Interviewer: This site on arsenate reductase from Polynucleobacter mixes greasy side chains with acidic and basic ones, across helices and loops. How does a binder cover the first kind without leaving the second short of partners?

The target sequence: MKTYNILFLCTHNSGRSIIAEALASTQAKGKFTGYSAGSTPGDTVSPYAIEIAKEHGYDLSKLRSKSWDEYALPDAPHMDFIITVCDNAAGEECPYWPGNPAVAHWGFPDPSLVEGSEEKKRQAYKDVMVGLKKRIDILADLPDESLDSLNIKAIHSQV

The starting minibinder: QTEEEYYKEFFKLENKLYKIYKEKPKLDSLEIFIVEMEAIGLMDDGDYEEAMELLEEYIEEIQ

Predicted structure:
């Protein structure tokens, strides 16, 4: 069985992309290995994202906010897909990854902006998790031939 | 209607599409993926009503 590497990007690598990393690694029946990074990484991973990763059995020692520059290093894993999860419609500046792997944009509202009770804040992260889980499941259901030939966005960067 | 309200409605439509997809094993997973990606792209552009209309029309077609 071929396994695909997916790099999930957002600005800070604290919430949405962390959840995506955990879900792709645990909820795709071994078809994906998820990674995450940010263009301007924050200092910490959200406790709500950690909670979700823990609930899904992800190795919490792997969770940290990190720069996408780490994935440009010579010994970094090759990424088969790059998926951004920030919210362009809200004016968030989504990072653009230069290079050749397929790129898609799976925008979600930033759950860290939700105010209110702890339960309302937790629910915002859960809503992102539920949406990501469905999108990852559909992607994982694609035959390997389709995944191998998918150019989710014209990856030549429009140059 | 606010961006938050649009996303809540969109997620409800995605959930409905996902349930139909799981209930009907003969549906083409690549077709579903392409439609989903197009609808997500419209949301990302702020074309919220157009995104929802795309999913609503597709759901009607495959139901």
């Amino acid at each position: 069985m071929k396994t695909y590497n997916i790099l999930f990007l957002c600005t800070h690598n604290s919430g949405r992309s962390i959840i995506a990393e955990a879900l792709a690694s645990t909820q795709a029946k071994g078809k994906f290995t998820g990674y995450s990074a940010g263009s301007t990484p924050g200092d910490t991973v959200s406790p709500y994202a950690i909670e979700i990763a823990k609930e899904h059995g992800y190795d919490l020692s792997k969770l940290r906010s990190k720069s996408w520059d780490e994935y440009a290093l010579p010994d970094a894993p090759h990424m088969d897909f790059i998926i951004t999860v920030c919210d362009n419609a809200a004016g968030e500046e989504c990072p653009y990854w230069p290079g050749n792997p397929a790129v898609a944009h799976w925008g979600f509202p930033d759950p860290s902006l939700v105010e209110g009770s702890e339960e309302k804040k937790r629910q915002a992260y859960k809503d992102v998790m539920v949406g990501l889980k469905k999108r990852i499941d559909i992607l994982a259901d694609l035959p390997d031939e389709s995944l191998d030939s998918l150019n989710i966005k014209a990856i030549h960067s429009q140059v | 209607q606010t961006e938050e309200e649009y996303y809540k409605e969109f997620f409800k439509l995605e959930n409905k599409l996902y349930k139909i997809y799981k209930e009907k094993p003969k549906l083409d997973s690549l077709e579903i993926f392409i439609v989903e990606m197009e609808a997500i792209g419209l949301m990302d552009d702020g074309d919220y009503e157009e995104a929802m209309e795309l999913l609503e029309e597709y759901i009607e077609e495959i139901q």

Designer: It lays two helices across the site, with a touch from a third. The binder has 63 residues, so any higher number belongs to the target. Every structure and binding outcome here is a computational prediction, not a measurement.

Interviewer: With the starting sequence as the working design, do Phe11 to Val, Tyr18 to Phe and Ile40 to Met improve binding?

Designer: No, predicted binding is far worse, and no reliable complex emerges. In the working design, Phe11 rests on target Phe108 and Pro109, Tyr18 hydrogen-bonds to Asp137, and Ile40, on the second helix, meets Trp106 and Arg135. Any of the three edits could be responsible.

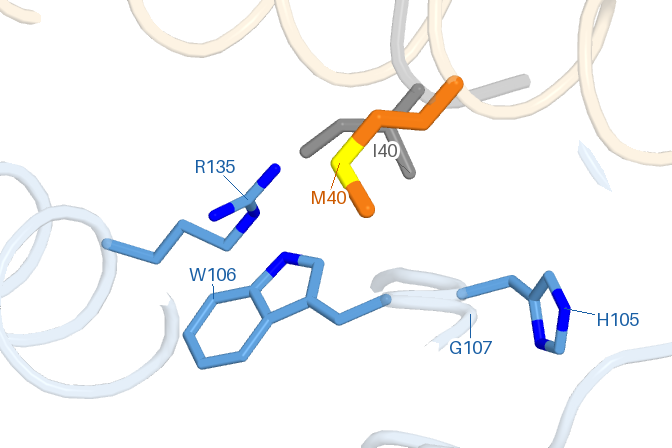
Ile40 to Met near target Trp106 and Arg135, with the old side chain gray, the new one orange and target residues blue. Only one of the repeated predictions is pictured each time, with dashes for its possible hydrogen bonds; the discussion ignores those that don't recur across predictions.

Interviewer: Is a design with Tyr18 to Thr, Phe33 to Trp and Asp44 to Glu worth pursuing?

Designer: No, it is expected to bind far worse, with no dependable pose. Phe33 ordinarily sits among target Ile138, Leu139, Leu142 and Leu150, while Asp44 hydrogen-bonds to Asn88 and His105. Larger replacements may fit poorly, and threonine lacks the reach of Tyr18, but these effects can't be separated.

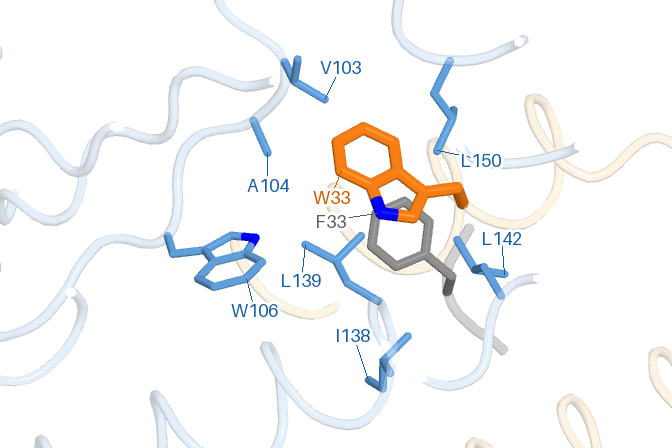
Phe33 to Trp beside target Trp106, Ile138, Leu139, Leu142 and Leu150.

Interviewer: Can Phe10 to Tyr, on the first helix, out-bind the working design?

Designer: No, it falls short in the prediction. Both rings only graze target Arg135, so the contacts don't explain the cost of the added hydroxyl.

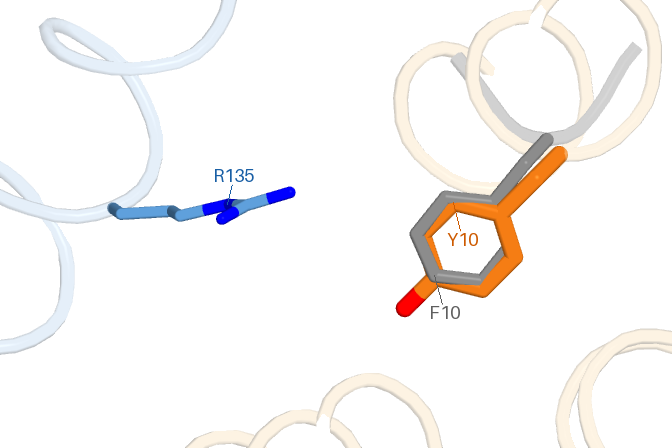
Phe10 to Tyr near target Arg135.

Interviewer: A design with Glu14 to Gln, Tyr18 to His and Leu30 to Trp binds about as well as the working design. True or false?

Designer: False; it is modelled as far worse, and its placement is uncertain. Glutamine lacks the charge behind Glu14's salt bridge to target Arg135. The other edits shorten the ring beside Asp137 and add bulk where Leu30 meets Leu142, so there are several suspects.

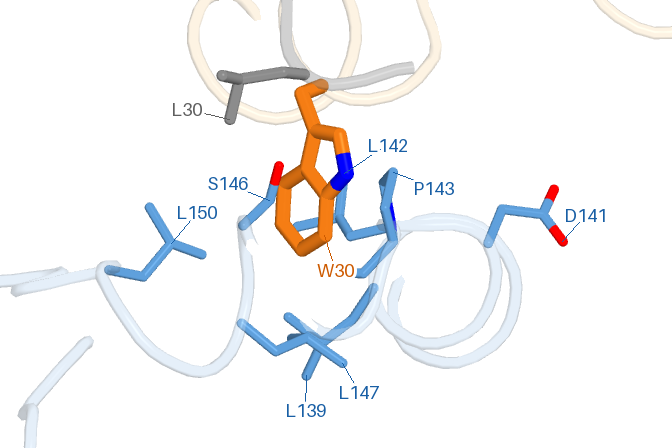
Leu30 to Trp near target Leu142, Pro143 and Ser146, with the variant laid onto the earlier design's pose.

Interviewer: Does the binder do better with Ile32 to Val, Asp44 to Phe and Tyr48 to Ile?

Designer: No, predicted binding is about the same, so the working design stays. Val32 loosens the contact with target Ile138, and Ile48, on the third helix, no longer rests on Ala89. Phe44 gives up the side-chain hydrogen bonds but lies against Asn88, Cys94 and His105. Gains may offset losses, though an acid at 44 appears dispensable.

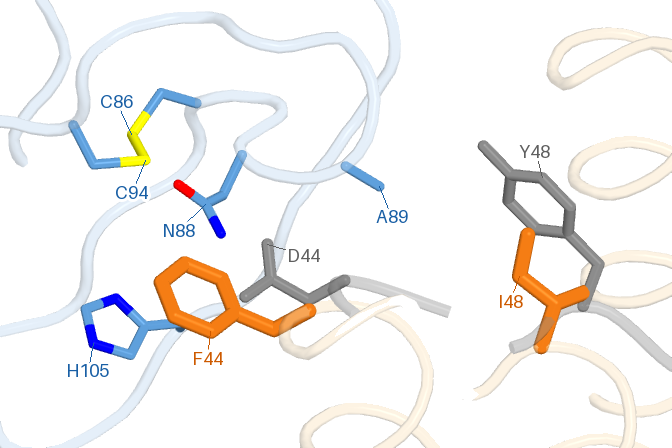
Asp44 to Phe and Tyr48 to Ile near target Asn88, Ala89, Cys94 and His105.

Interviewer: Do Tyr7 to Val, Phe33 to Glu and Met37 to Leu improve binding?

Designer: No, the computed result is far worse, without a credible pose. Valine can't make Tyr7's hydrogen bond to target Asp87, and leucine reshapes the side chain facing Trp106. Glu33 would put a charge among the target's leucines, which is usually costly, though it isn't tested alone.

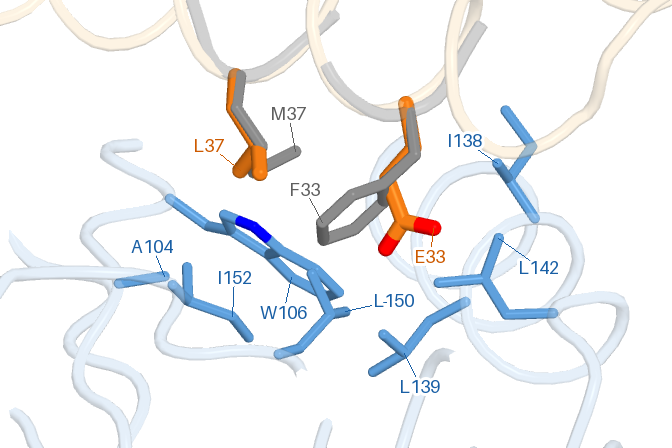
Phe33 to Glu and Met37 to Leu near target Trp106, Leu139 and Leu150, with the variant laid onto the earlier design's pose.

Interviewer: Is combining Phe11 to His, Tyr18 to Phe and Leu30 to Phe worthwhile?

Designer: No, predicted binding is far worse, and the binder finds no convincing position. The edits put a polar ring opposite target Phe108, remove the hydroxyl that serves Asp137, and enlarge the residue beside Leu142. Their individual shares are unknown.

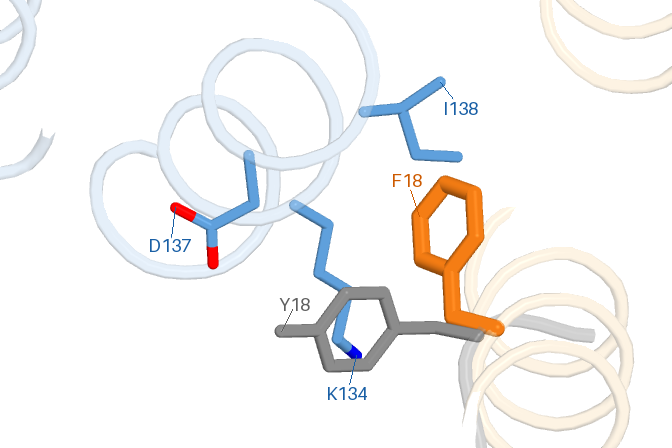
Tyr18 to Phe beside target Lys134, Asp137 and Ile138.

Interviewer: Can Glu14 to Asp alone beat the working design?

Designer: No, it falls far short in the model. Asp14 keeps the salt bridge to target Arg135 and adds one to Lys134, while binder Asn15 stops packing against that lysine. The shorter acid may draw Lys134 out of position, and it also favors a helix less than glutamate does. An extra salt bridge is no guarantee of a gain.

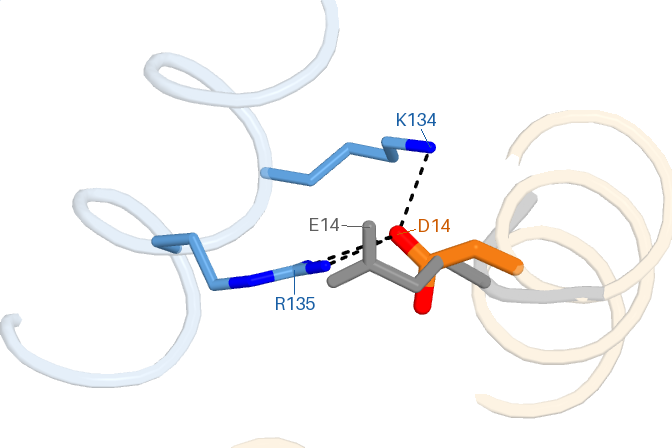
Edit Glu14 to Asp near target Lys134 and Arg135.

Interviewer: Phe11 to His with Glu36 to Phe leaves binding about equal. True or false?

Designer: False; it is predicted to be far worse. His11 only brushes target Phe108 and Lys134, whereas phenylalanine sits firmly on Phe108 and Pro109. On the second helix, Phe36 settles against Ile138, which glutamate hardly reaches, but binder Ile32 loses its hold there. Either the weakened ring contact or that exchange could matter.

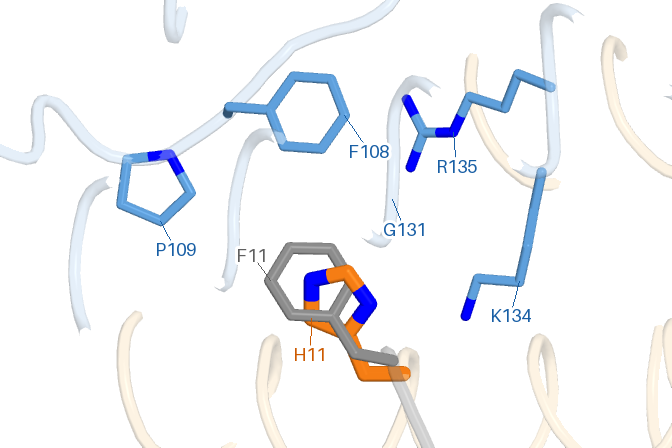
Phe11 to His near target Phe108, Pro109 and Lys134.

Interviewer: Does the binder do better with just Tyr18 to Phe?

Designer: No, it is expected to do far worse. The ring still touches target Lys134 and Asp137, but loses the hydrogen bond to Asp137 and the contact with Ile138. Binder Lys22 also loses its salt bridge to Asp137, and Phe11 leaves Pro109. I infer that the hydroxyl helps position the whole first helix. This edit could by itself account for the earlier designs containing it.

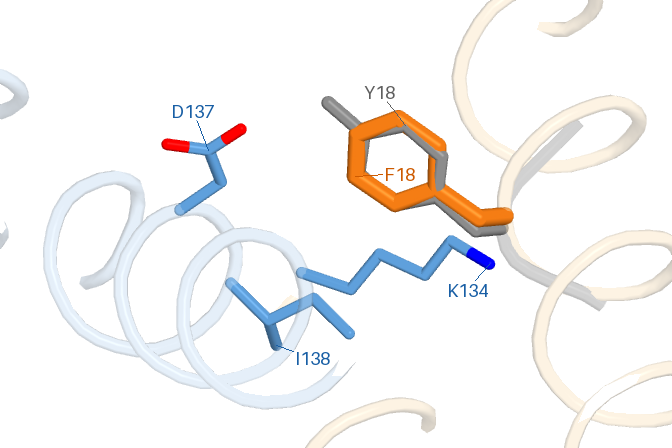
Tyr18 to Phe with target Lys134, Asp137 and Ile138.

Interviewer: Do Phe10 to Thr and Asn15 to Gln improve binding?

Designer: No, modelled binding is far worse, with no trustworthy pose. Asn15 hydrogen-bonds to target Lys134, and a longer amide may miss that geometry. Phe10 is peripheral, but a branched threonine could weaken its helix. Neither explanation is isolated.

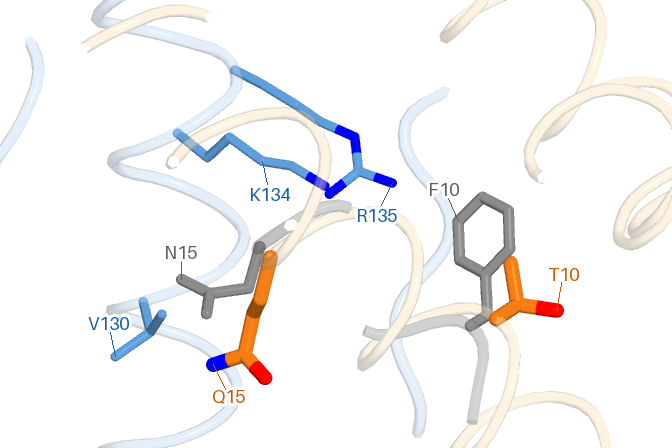
Asn15 to Gln and Phe10 to Thr near target Val130, Lys134 and Arg135.

Interviewer: Is Tyr21 to Phe with Lys22 to Arg and Met37 to Leu worth pursuing?

Designer: No, the prediction is far worse and leaves the docking unresolved. Tyr21 hydrogen-bonds to target Asp141, and Lys22 bridges Asp137 and Asp141. The edits remove that hydroxyl, reshape the positive group and alter the contact with Trp106. They look conservative, yet together they seem poorly tolerated.

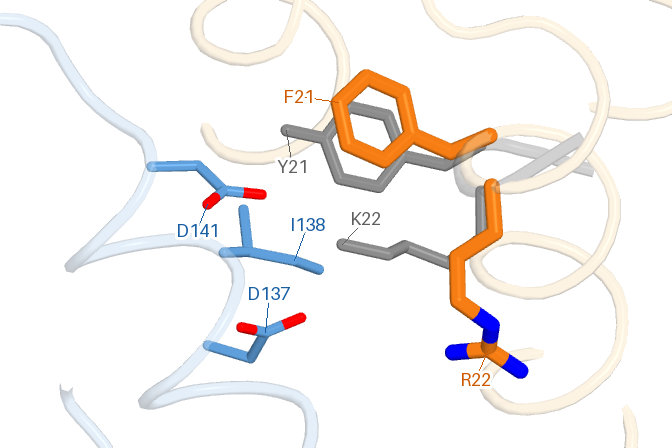
Lys22 to Arg and Tyr21 to Phe near target Asp137, Ile138 and Asp141, with the variant laid onto the earlier design's pose.

Interviewer: Can Phe33 to Tyr with Asp44 to Asn out-bind the working design?

Designer: Yes, it is predicted to, and it becomes the working design. Tyr33 keeps the contacts with target Ile138, Leu139, Leu142 and Leu150. Asn44 retains the backbone bond to Ala89, but leaves Asn88 and hydrogen-bonds to the backbone of His105 and Gly107. An amide can donate hydrogen bonds as well as accept them, which may suit this loop, though the credit belongs to the pair.

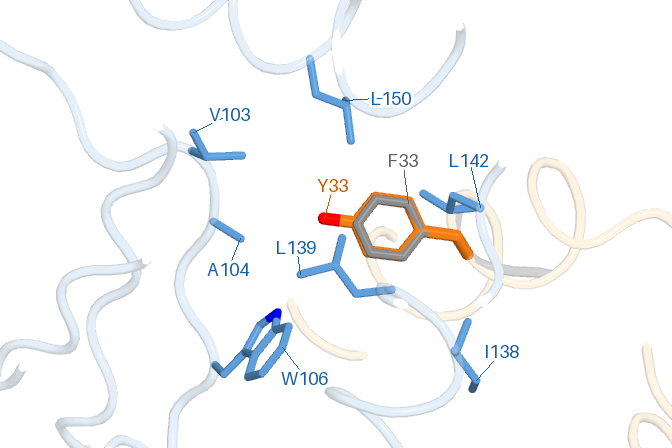
Phe33 to Tyr among target Ile138, Leu139, Leu142 and Leu150.

Interviewer: Tyr7 to Trp binds about as well as this working design. True or false?

Designer: False; computed binding is worse. Tryptophan spreads over target Gly107, Phe108 and Pro109 but gives up the hydrogen bond to Asp87. Farther away, binder Lys22 and Ser29 lose their contacts with Asp141. The broader ring apparently doesn't repay those losses.

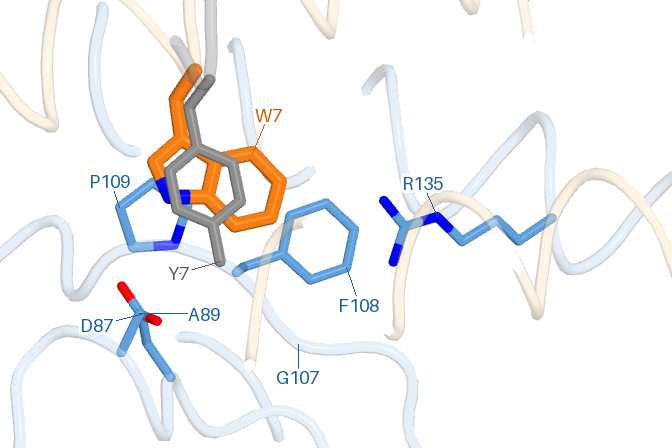
Tyr7 to Trp near target Asp87, Gly107, Phe108 and Pro109.

Interviewer: Does the binder do better with Lys26 to Glu, Ser29 to Pro and Leu42 to Tyr?

Designer: Yes, predicted binding is better, and all three edits join the working design. Pro29 rests on target Asp141 as serine does, while positions 26, in a loop, and 42 make no lasting target contact before or after. The contacts don't explain the gain. Proline might stiffen the start of the second helix, but that is conjecture.

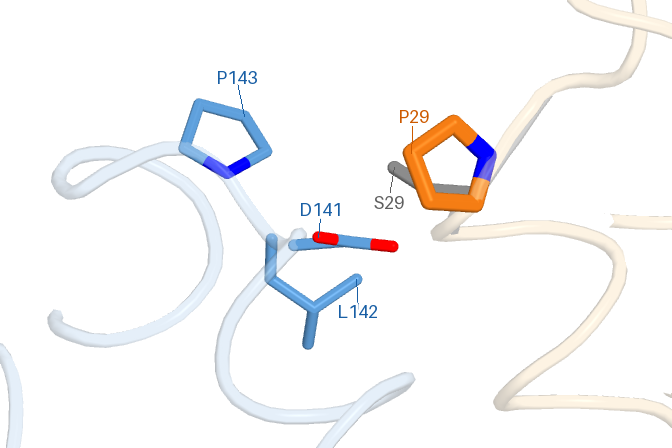
Ser29 to Pro beside target Asp141, Leu142 and Pro143.

Interviewer: Do Asn15 to His, Tyr21 to Phe and Tyr48 to Phe improve binding?

Designer: No, expected binding is far worse. His15 still touches target Lys134 and Phe21 still touches Asp141, but both hydrogen bonds disappear, as does position 21's contact with Ile138. Phe48 stays on Ala89. Binder Lys22, Pro29 and Ile32 also lose contacts, suggesting that the lost polar bonds help seat the neighboring residues.

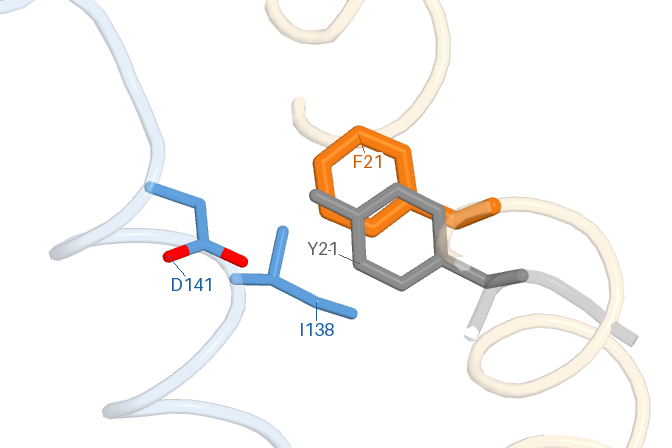
Tyr21 to Phe near target Ile138 and Asp141.

Interviewer: Is a design with Lys22 to His, Met37 to Val and Ile40 to Trp worth pursuing?

Designer: No, it is predicted to bind far worse, with no settled pose. Mostly neutral histidine is a poor substitute for lysine between target Asp137 and Asp141. Valine may not reach Trp106, and tryptophan may crowd Arg135, but I can't apportion the loss.

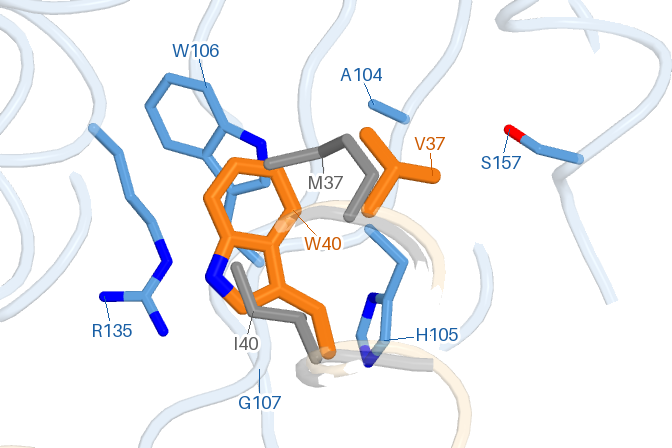
Ile40 to Trp and Met37 to Val near target His105, Trp106 and Arg135.

Interviewer: Can Tyr21 to Thr with Ile40 to Val beat the working design?

Designer: No, it falls short in the model. Val40 keeps target Arg135 and picks up Trp106, but Thr21 loses touch with Ile138 and Asp141. Binder Tyr7 and Tyr18 also lose their hydrogen bonds, despite new packing from Phe11 and Glu36. A hydroxyl on a short side chain seems unable to replace tyrosine's, although the edits come together.

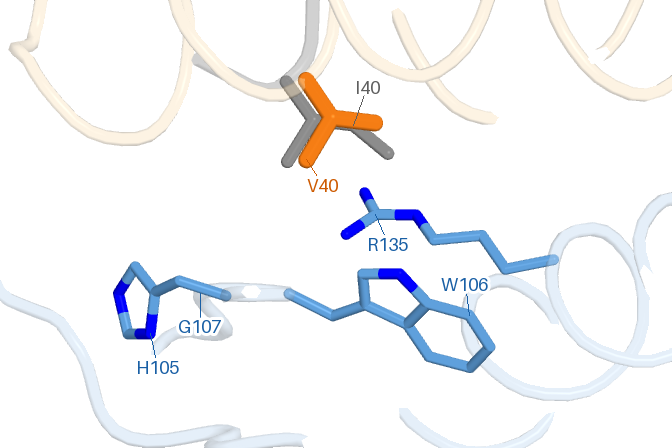
Ile40 to Val near target Trp106 and Arg135.

Interviewer: Glu36 to Leu leaves binding about equal. True or false?

Designer: False; predicted binding is better, and the edit is kept. Glutamate skims target Ile138, and leucine only skims Ile138 and Arg135. Elsewhere, binder Tyr7 gains packing on Asp87 and Phe11 on Pro109, while Tyr33 loses Leu142. A helix-friendly nonpolar residue may suit this greasy edge better than a charge, but such light contacts don't establish the reason.

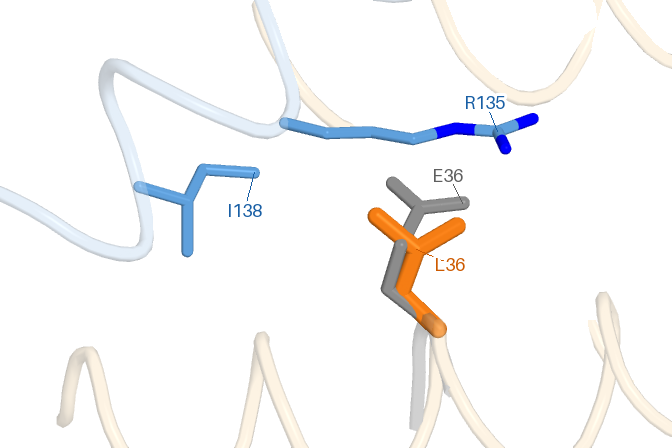
Glu36 to Leu near target Arg135 and Ile138.

Interviewer: Which design is best overall?

Designer: That one, carrying Lys26 to Glu, Ser29 to Pro, Phe33 to Tyr, Glu36 to Leu, Leu42 to Tyr and Asp44 to Asn. It is predicted to bind far better than the start, with a confidently modelled interface.

Its sequence: QTEEEYYKEFFKLENKLYKIYKEKPELDPLEIYIVLMEAIGYMNDGDYEEAMELLEEYIEEIQ

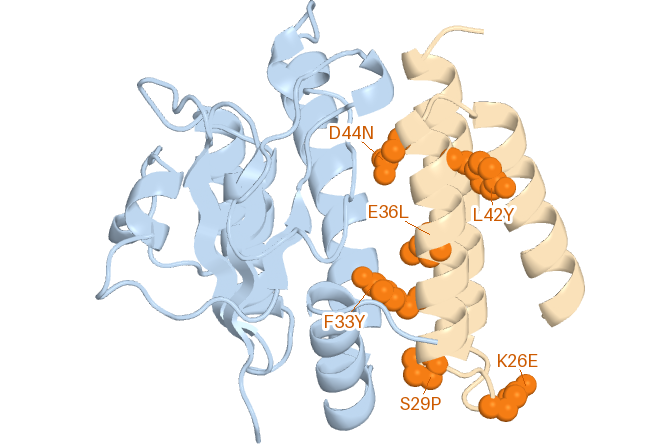
The whole final complex, with the target pale blue, the binder pale orange and the side chains that differ from the start as orange spheres.

Interviewer: So what does this target want from a binder?

Designer: On the first helix, the predictions favor side chains that combine packing with well-placed polar groups. Tyr18, Tyr21 and Tyr7 offer hydroxyls to target Asp137, Asp141 and Asp87 respectively. Glu14 pairs with Arg135, Asn15 with Lys134, and Lys22 with Asp137 and Asp141, while Phe11 covers Phe108 and Pro109. Single edits support Tyr7, Glu14 and Tyr18 most directly.

On the second helix, they favor a mostly nonpolar face: Tyr33 against the target's leucines, Leu30 on Leu142, Ile32 and Leu36 by Ile138, Met37 on Trp106 and Ile40 on Arg135. Asn44 adds an amide for the loop backbone. Apart from Leu36, those preferences rest on grouped edits.

They argue against removing Tyr18's hydroxyl, shortening Glu14, enlarging Tyr7 or adding a hydroxyl to Phe10. Less certainly, they discourage a charge at 33, a smaller or polar residue at 11, and replacing Tyr21.